Student: The target is a bacteriophage protein with this sequence: MVEINLTIDEIKAHLNLDHDLDDELLEAYKVATLEVCQKHIGKTFGEEETEKTIPFTPAIKIGCLMYIAYLYTNREAVTDLANLKPAPMTISALWEVYREPCAY

The starting binder is a nanobody with this sequence: EVQLVESGGGLVQPGGSLRLSCAASGFTFRVSPMSWVRQAPGKGLEWVATISAILGDTDYVDSVKGRFTISRDNAKKSLYLQMNSLRAEDTAVYYCAANKAYYFPGRLEFQYRGQGTLVTVSS

Backbone model:
Amino acid sequence: MVEINLTIDEIKAHLNLDHDLDDELLEAYKVATLEVCQKHIGKTFGEEETEKTIPFTPAIKIGCLMYIAYLYTNREAVTDLANLKPAPMTISALWEVYREPCAY
Amino acid sequence: EVQLVESGGGLVQPGGSLRLSCAASGFTFRVSPMSWVRQAPGKGLEWVATISAILGDTDYVDSVKGRFTISRDNAKKSLYLQMNSLRAEDTAVYYCAANKAYYFPGRLEFQYRGQGTLVTVSS
Repeated sequence: MVEINLTIDEIKAHLNLDHDLDDELLEAYKVATLEVCQKHIGKTFGEEETEKTIPFTPAIKIGCLMYIAYLYTNREAVTDLANLKPAPMTISALWEVYREPCAY
Repeated sequence: EVQLVESGGGLVQPGGSLRLSCAASGFTFRVSPMSWVRQAPGKGLEWVATISAILGDTDYVDSVKGRFTISRDNAKKSLYLQMNSLRAEDTAVYYCAANKAYYFPGRLEFQYRGQGTLVTVSS
């Protein structure tokens, strides 16, 4: 069983939040970010790297934290998680090293 | 208490259609990827389709692509499977399942699974 090592407490520490009022929102942002990250990379998280899976590495985690911070900072403007735009270039660069090239 | 309650199964002729529903309660449906899995008589469990929690991305086993459509309604905490052009080999008990969040590997590894609803396609 693969556990993603990214907790709401870690997200709150990254955001410097000292309250629990946004925990449901942060959980939704976490799931959205993990889905966007996997879609960007073209693989799903697993214990080993295979043609279909990739481990949840520290570099991927940092990019996910940055994307969650981006969503949280802009939460008044980001109203539809189902239609998220691609991650900003700075964030997606951390994920790009894991991406399967579409055209070799 | 977690509950996944499937409905909509029945007897249908080849080429027919059915729409399965699954009512979820007792967990945070919105953040859970969801799947349909099936078990034909005397066979093992087979993954059918998965839909992601937030983005709504879908994936299907090859044998049902173009015939089955998975969908979800997060406001109603409901999962659906529209089954068209049914064939005898689609006969199975169909289960609604909550995937382990955040990924699709191990499509038969679930946090929760329902009781199932029987679909019989008579030839």

How does it sit?

Tutor: All structures and binding effects here are computed, not measured. Numbering runs sequentially along each chain, without an antibody scheme.

In the binder's CDR2, the backbones of A53, I54 and L55 hydrogen-bond to E35 on a target helix, and D57 forms a salt bridge with target K39. Binder V31, in CDR1, meets the same helix. In CDR3, Y102 lies against target I4, K30, V31 and L34 and hydrogen-bonds to E27 and Q38, while binder residues 103 to 105 reach the target's loops.

Student: The first candidate is R30->K/I54->R/P105->L. What happens?

Tutor: Binder R30 grazes target A28, I54 nestles among target V31, A32, E35 and L81, and P105 rests on target T44 and T53. Computed binding goes down sharply, with no reliable placement of the binder. Charged arginine may suit I54's largely nonpolar patch poorly, though that replacement is not isolated.

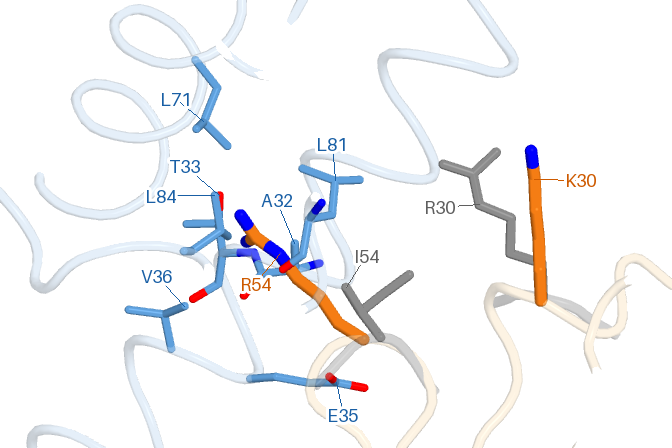
I54->R and R30->K, laid onto the earlier pose near target A32, E35 and L81, with old side chains gray, new ones orange and target residues blue. Only one of the repeated predictions is pictured each time, with dashes for its possible hydrogen bonds; the description keeps to bonds found in a majority of the models.

Student: What about V31->I/L55->I/Y103->F?

Tutor: Binder V31 touches target E27 and V31, L55 touches target E35 and V36, and Y103 touches target V2 and F45. Computed binding is essentially unchanged, so the starting design stays. I31 now meets target A28 and V31, I55 target E35 and K39, and F103 target M1 and V2. These conservative replacements seem to trade comparable contacts.

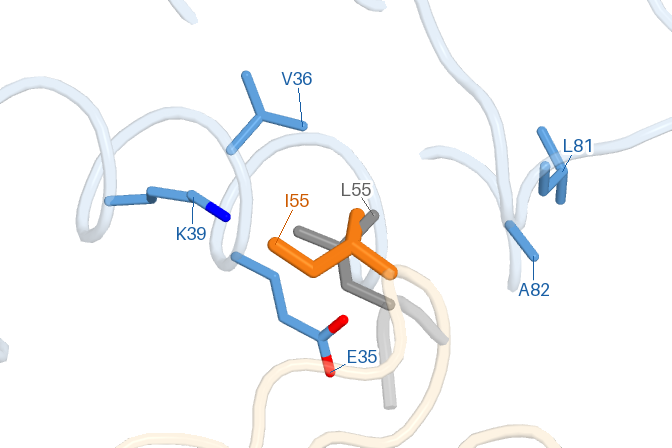
L55->I beside target E35, V36 and K39.

Student: And F104->Y/P105->S/G106->P?

Tutor: F104 and P105 lean on target T44, P105 also on T53, and G106 has no lasting contact. This candidate comes out ahead in the prediction and becomes the best design so far.

Y104 lies against target V2, I4, F45 and G46, S105 brushes target M1, and P106 makes no steady contact. Binder N99, Y103 and E109 gain contacts with M1, although Y102 loses its bond to target Q38. Moving the rigid proline may reshape the loop, but the replacements share the credit.

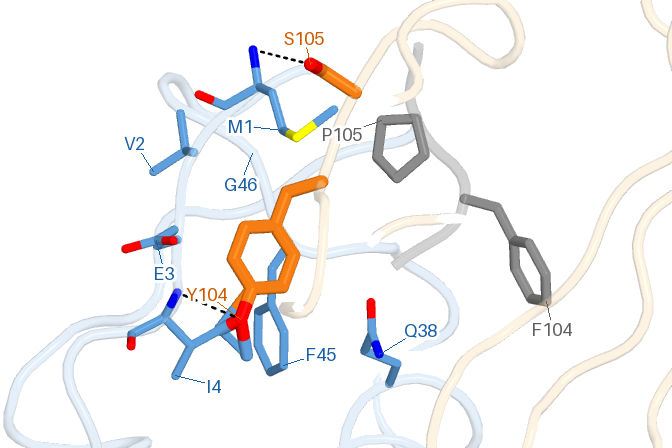
F104->Y and P105->S near target M1, V2, I4 and F45, with the old binder laid onto the new pose.

Student: With those three carried forward, what does L55->Y/D57->G/E109->L do?

Tutor: L55 sits against target E35 and V36, D57 pairs with target K39, and E109 hydrogen-bonds to the backbone of target M1. The change is expected to hurt badly, and no dependable pose emerges. Losing two polar interactions while enlarging residue 55 could explain it.

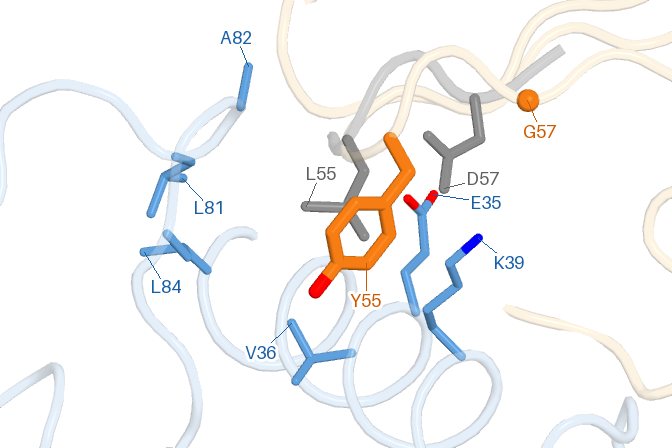
L55->Y and D57->G near target E35, V36 and K39.

Student: How does I54->Y/N99->L/Y104->I fare?

Tutor: I54 occupies the patch around target A32, N99 touches target M1, and Y104 contacts the target loops at V2 and F45. It comes out far behind in the prediction, its position uncertain. Tyrosine may be too bulky at 54, or the ring at 104 may be missed.

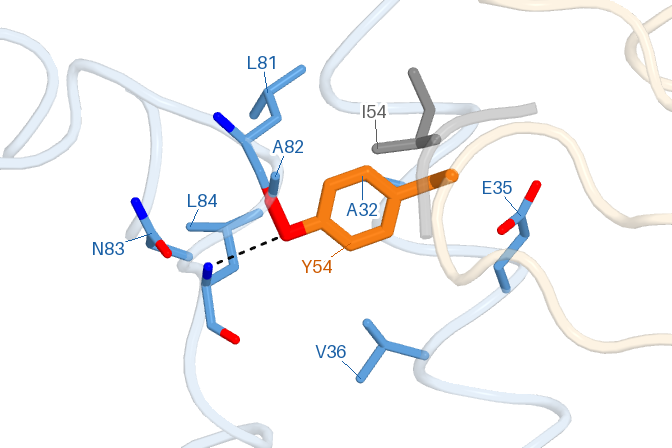
I54->Y near target A32, E35 and L81.

Student: What follows from S52->T/N99->D/Y103->I?

Tutor: S52 just reaches target E35, while N99 and Y103 rest against target M1. Computed binding goes down. T52 settles against E35, but D99 loses steady contact and I103 only skims target V2. A looser hold on the target's N-terminus is a plausible cause.

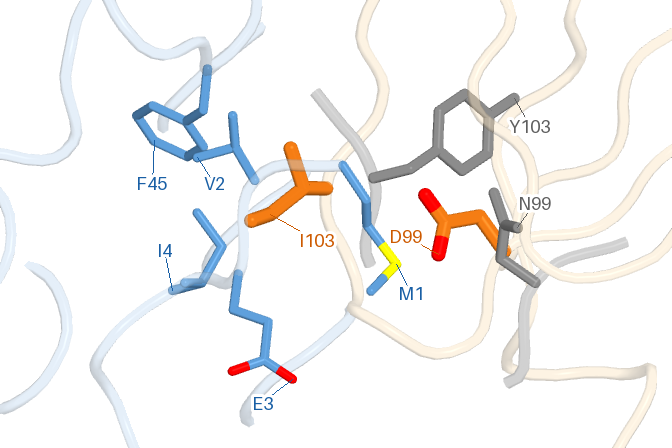
Y103->I and N99->D near target M1, V2 and E3.

Student: Suppose the candidate is L55->S/D57->Y/Q111->A.

Tutor: L55 contacts target E35 and V36, D57 target K39, and Q111 target M1. Computed binding falls steeply, and the binder cannot be placed with confidence. Shortening two contacting side chains and removing a salt bridge probably costs too much.

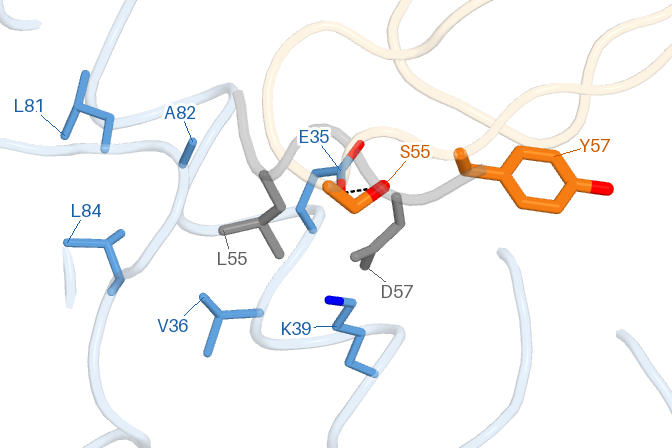
L55->S and D57->Y beside target V36 and K39.

Student: What about D57->L/Y104->N?

Tutor: D57 pairs with target K39, and Y104 covers target V2, I4, F45 and G46. This is expected to hurt. L57 still touches K39 but cannot match its charge. N104 keeps target V2 and G46 and forms a backbone hydrogen bond with F45, but loses I4. Binder N99 and E109 also lose interactions with target M1. The missing charge, the missing ring or both may be responsible.

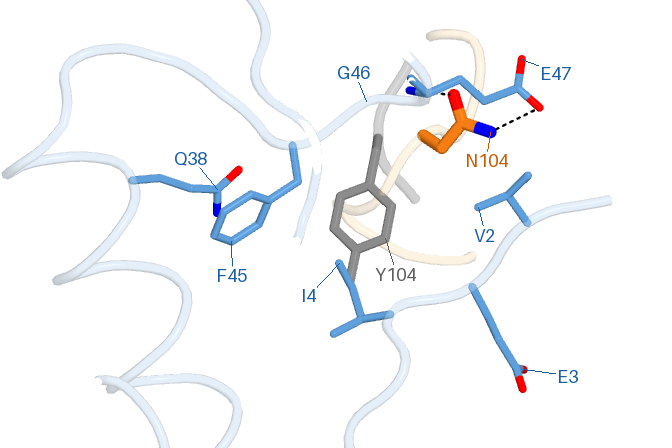
Y104->N among target V2, I4, F45 and G46.

Student: And N99->D/Q111->G?

Tutor: Both original residues lie against target M1. The candidate comes out far behind in the prediction. Neither new residue holds a contact, Y103 leaves M1 too, and Y102 loses target K30 and its hydrogen bond to E27. The spread of losses suggests that these positions help arrange CDR3.

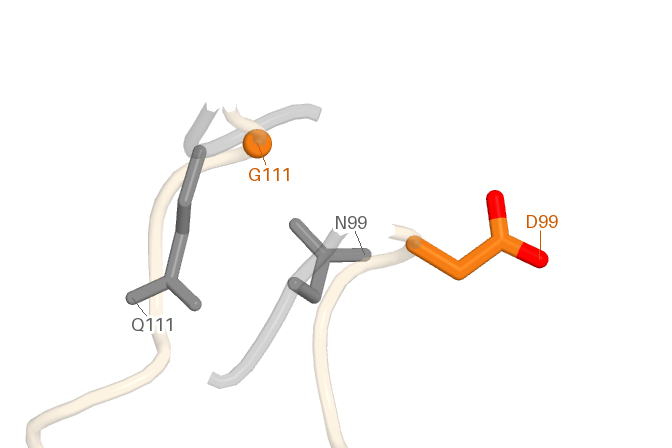
N99->D and Q111->G, with the old binder laid onto the new pose and no target residue near enough to draw.

Student: How does L55->S/S105->G compare?

Tutor: L55 rests on target E35 and V36, while S105 only grazes target M1. Computed binding drops heavily, leaving no trustworthy pose. Serine offers much less nonpolar surface than leucine, and glycine may loosen CDR3, so either could contribute.

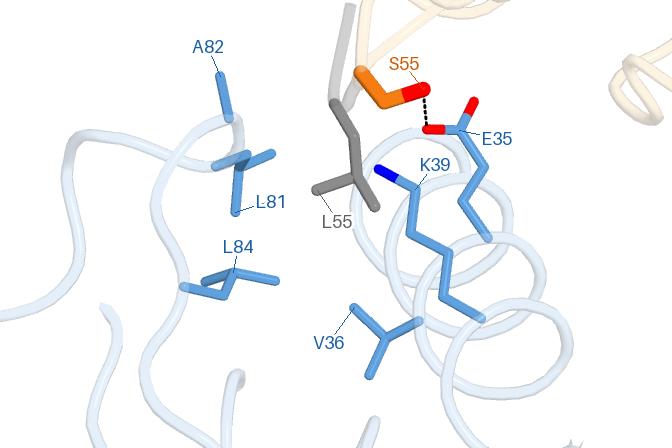
L55->S near target E35, V36 and A82.

Student: What does D57->P/E109->K do?

Tutor: D57 bridges to target K39, and E109 bonds to the backbone of target M1. The pair is expected to hurt greatly, and the binding arrangement is unresolved. Proline removes a charge and may distort CDR2, while lysine might be repelled by the target's amino terminus.

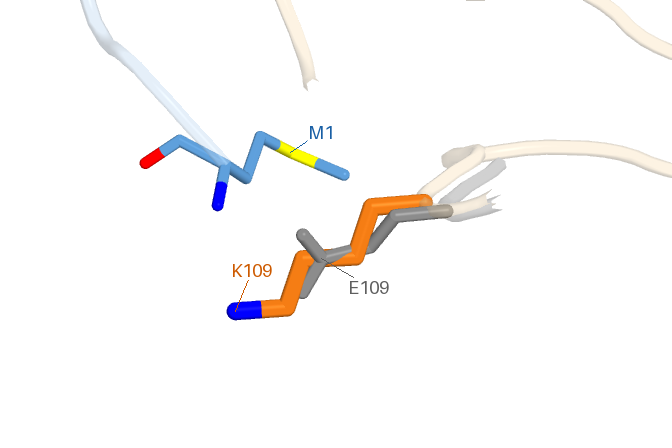
E109->K beside target M1.

Student: What happens with V31->T/L55->V/Y103->T?

Tutor: Binder V31 meets target E27 and V31, L55 target E35 and V36, and Y103 target M1. Computed binding goes down. T31 loses target E27, and V55 keeps its backbone bond to E35 but no longer reaches V36. T103 touches target M1 and V2, while Y104 loses V2. The smaller side chains at 55 and 103 may fill the interface less well.

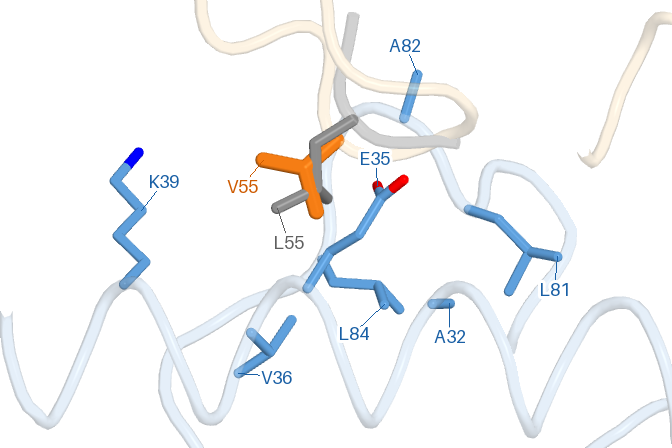
L55->V near target E35 and V36.

Student: And with I54->Y/Y103->I?

Tutor: I54 fits among target V31, A32, E35 and L81, and Y103 touches target M1. The candidate falls far behind in the prediction, without a credible pose. Y103->I appeared earlier in a milder loss, which casts suspicion on the large, polar-tipped tyrosine at 54.

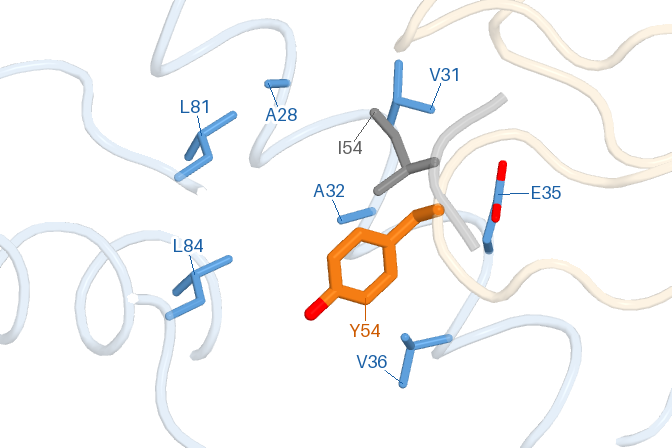
I54->Y beside target V31, A32 and L81.

Student: What about I54->Y/L55->S/Y104->F?

Tutor: I54 and L55 hold the target helix around E35, and Y104 sits by target V2 and F45. Computed binding goes down a long way, and no clear placement remains. Both CDR2 replacements appeared in other large losses, so this says little about removing the hydroxyl at 104.

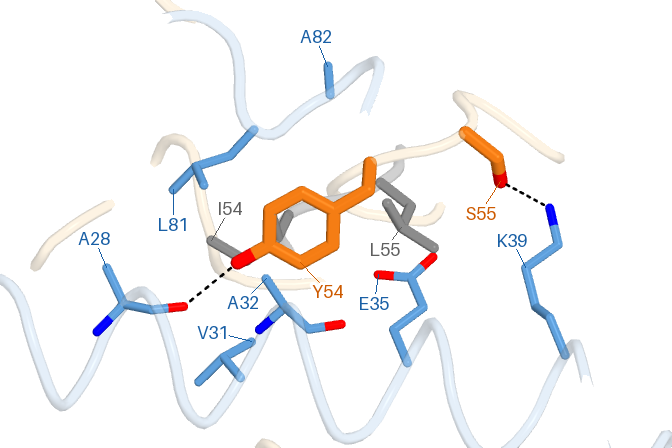
I54->Y and L55->S near target A32, E35 and L81.

Student: How does P33->R/E109->M fare?

Tutor: P33 has no steady target contact, and E109 touches target M1 and hydrogen-bonds to its backbone. Computed binding goes up, making this the best design so far. M109 lies against M1 without that bond, R33 has no steady contact either, and binder Y102 gains target E3. Nonpolar contact between the methionines may help, but the contacts do not settle which replacement matters.

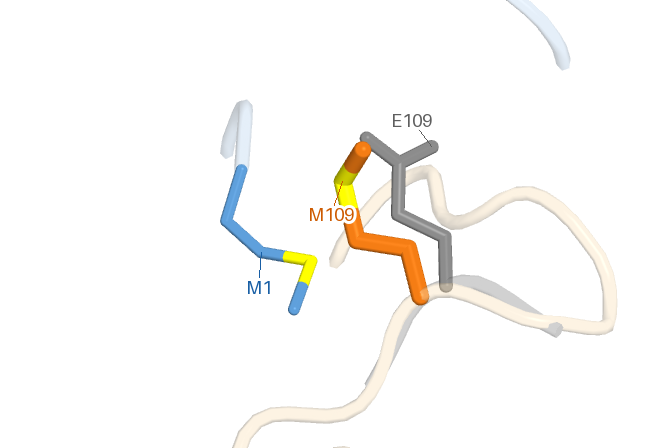
E109->M beside target M1.

Student: Keeping those two as well, what does I54->F/L55->F/Y103->G do?

Tutor: In this design I54 touches target V31, A32 and L81, L55 target E35, V36 and A82, and Y103 target M1, V2 and E3. The candidate is expected to hurt severely. Both phenylalanines keep their backbone bonds to E35 and lie along the helix, but G103 only skims the target's first residues, and D57 fits less closely against target K39. Losing the ring at 103 may outweigh the added contacts, or the new rings may fit awkwardly.

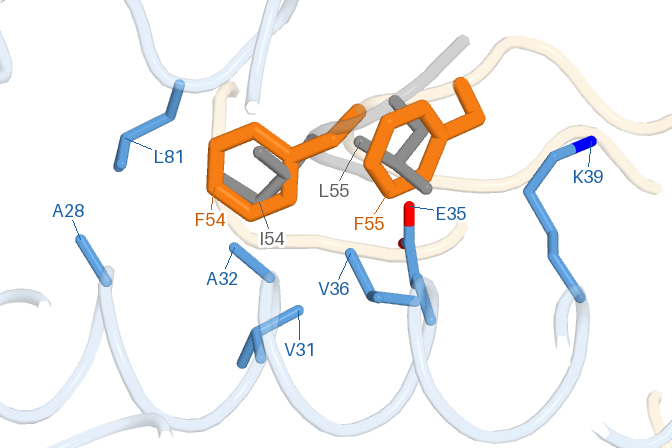
I54->F and L55->F along target A28, A32, E35 and K39.

Student: And R30->G/I54->Y/A101->P?

Tutor: R30 brushes target A28, I54 fills its patch around target A32, and A101 rests on target V31. Computed binding goes down sharply, with the pose left uncertain. Tyrosine at 54 is again a suspect, though proline could also bend the backbone next to binder Y102.

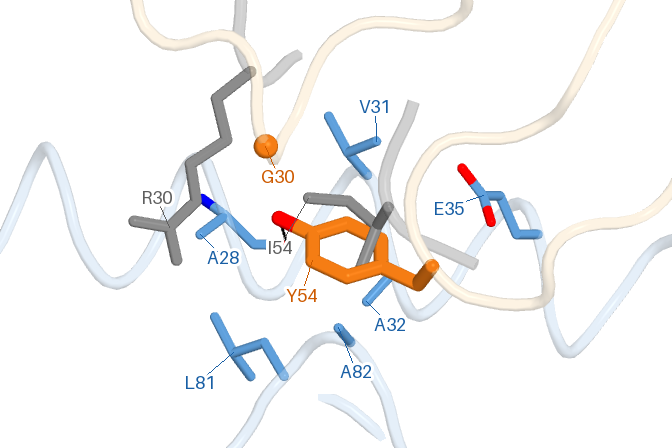
I54->Y and R30->G near target A28, V31 and A32.

Student: What comes of N99->M/Q111->V?

Tutor: N99 and Q111 both touch target M1. This candidate comes out behind in the prediction. Both new residues still touch M1, and I54 adds contact with target E35, so the contacts do not explain the loss.

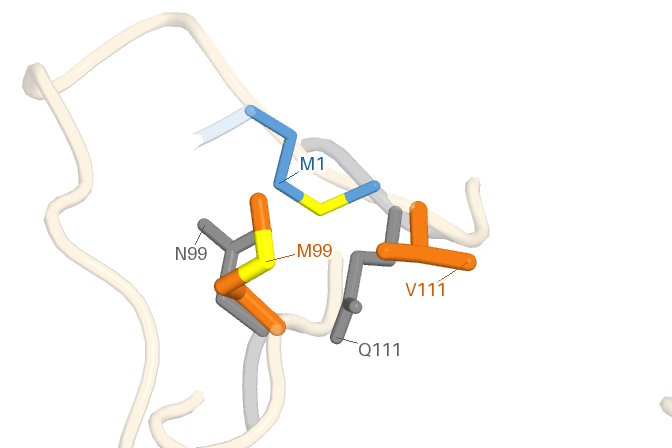
Q111->V and N99->M around target M1.

Student: How about R30->D/Y102->G?

Tutor: R30 lightly meets target A28. Y102 lies against target E3, E27, K30 and V31, hydrogen-bonds to E27, and pairs its backbone with that of target I4. Computed binding falls substantially. G102 keeps only the backbone bond, and D30 has no lasting contact. Binder A101 loses target V31, and Y104 loses a hydrogen bond to target F56. Removing the tyrosine is the likelier cause, although the charge reversal at 30 may contribute.

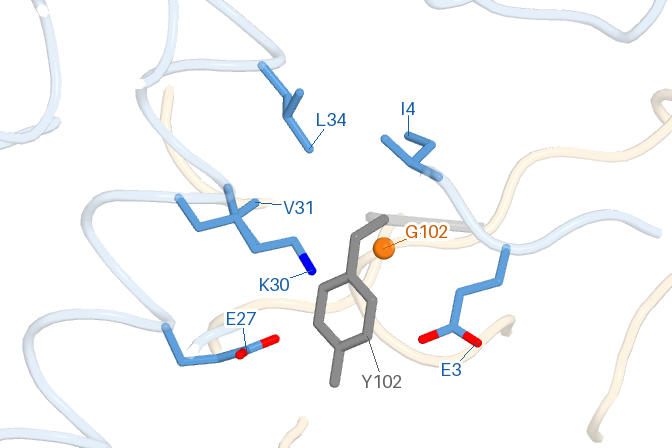
Y102->G among target I4, E27, K30 and V31.

Student: Which design is best overall?

Tutor: The one carrying P33->R/F104->Y/P105->S/G106->P/E109->M. It comes out far ahead of the start in the prediction, with a moderately confident modelled interface. Its sequence is: EVQLVESGGGLVQPGGSLRLSCAASGFTFRVSRMSWVRQAPGKGLEWVATISAILGDTDYVDSVKGRFTISRDNAKKSLYLQMNSLRAEDTAVYYCAANKAYYYSPRLMFQYRGQGTLVTVSS

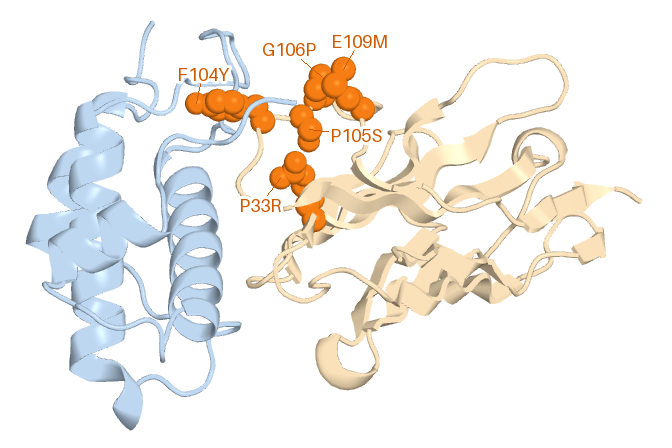
The whole final complex, with the target pale blue, the binder pale orange and side chains that differ from the start as orange spheres.

Student: So what does this target want from a binder?

Tutor: The predictions favor holding both its helix and its N-terminal stretch. On the helix, the backbone of binder residues 53 to 55 bonds to target E35. The favored side chains are isoleucine at 54, leucine or perhaps isoleucine at 55, and aspartate at 57 facing target K39.

In CDR3, they favor tyrosine at 102 spanning both regions, an aromatic ring at 103, and tyrosine at 104 against target V2, I4, F45 and F56, followed by binder S105 and P106. Binder N99, M109 and Q111 gather around target M1, while R33 accompanies M109 without a clear role.

They disfavor candidates with arginine or aromatic rings at 54, small or aromatic residues at 55, no negative charge at 57, or lost rings at 102 to 104, as well as those replacing N99 or Q111. Because every candidate changes several residues, each single-position preference remains an inference.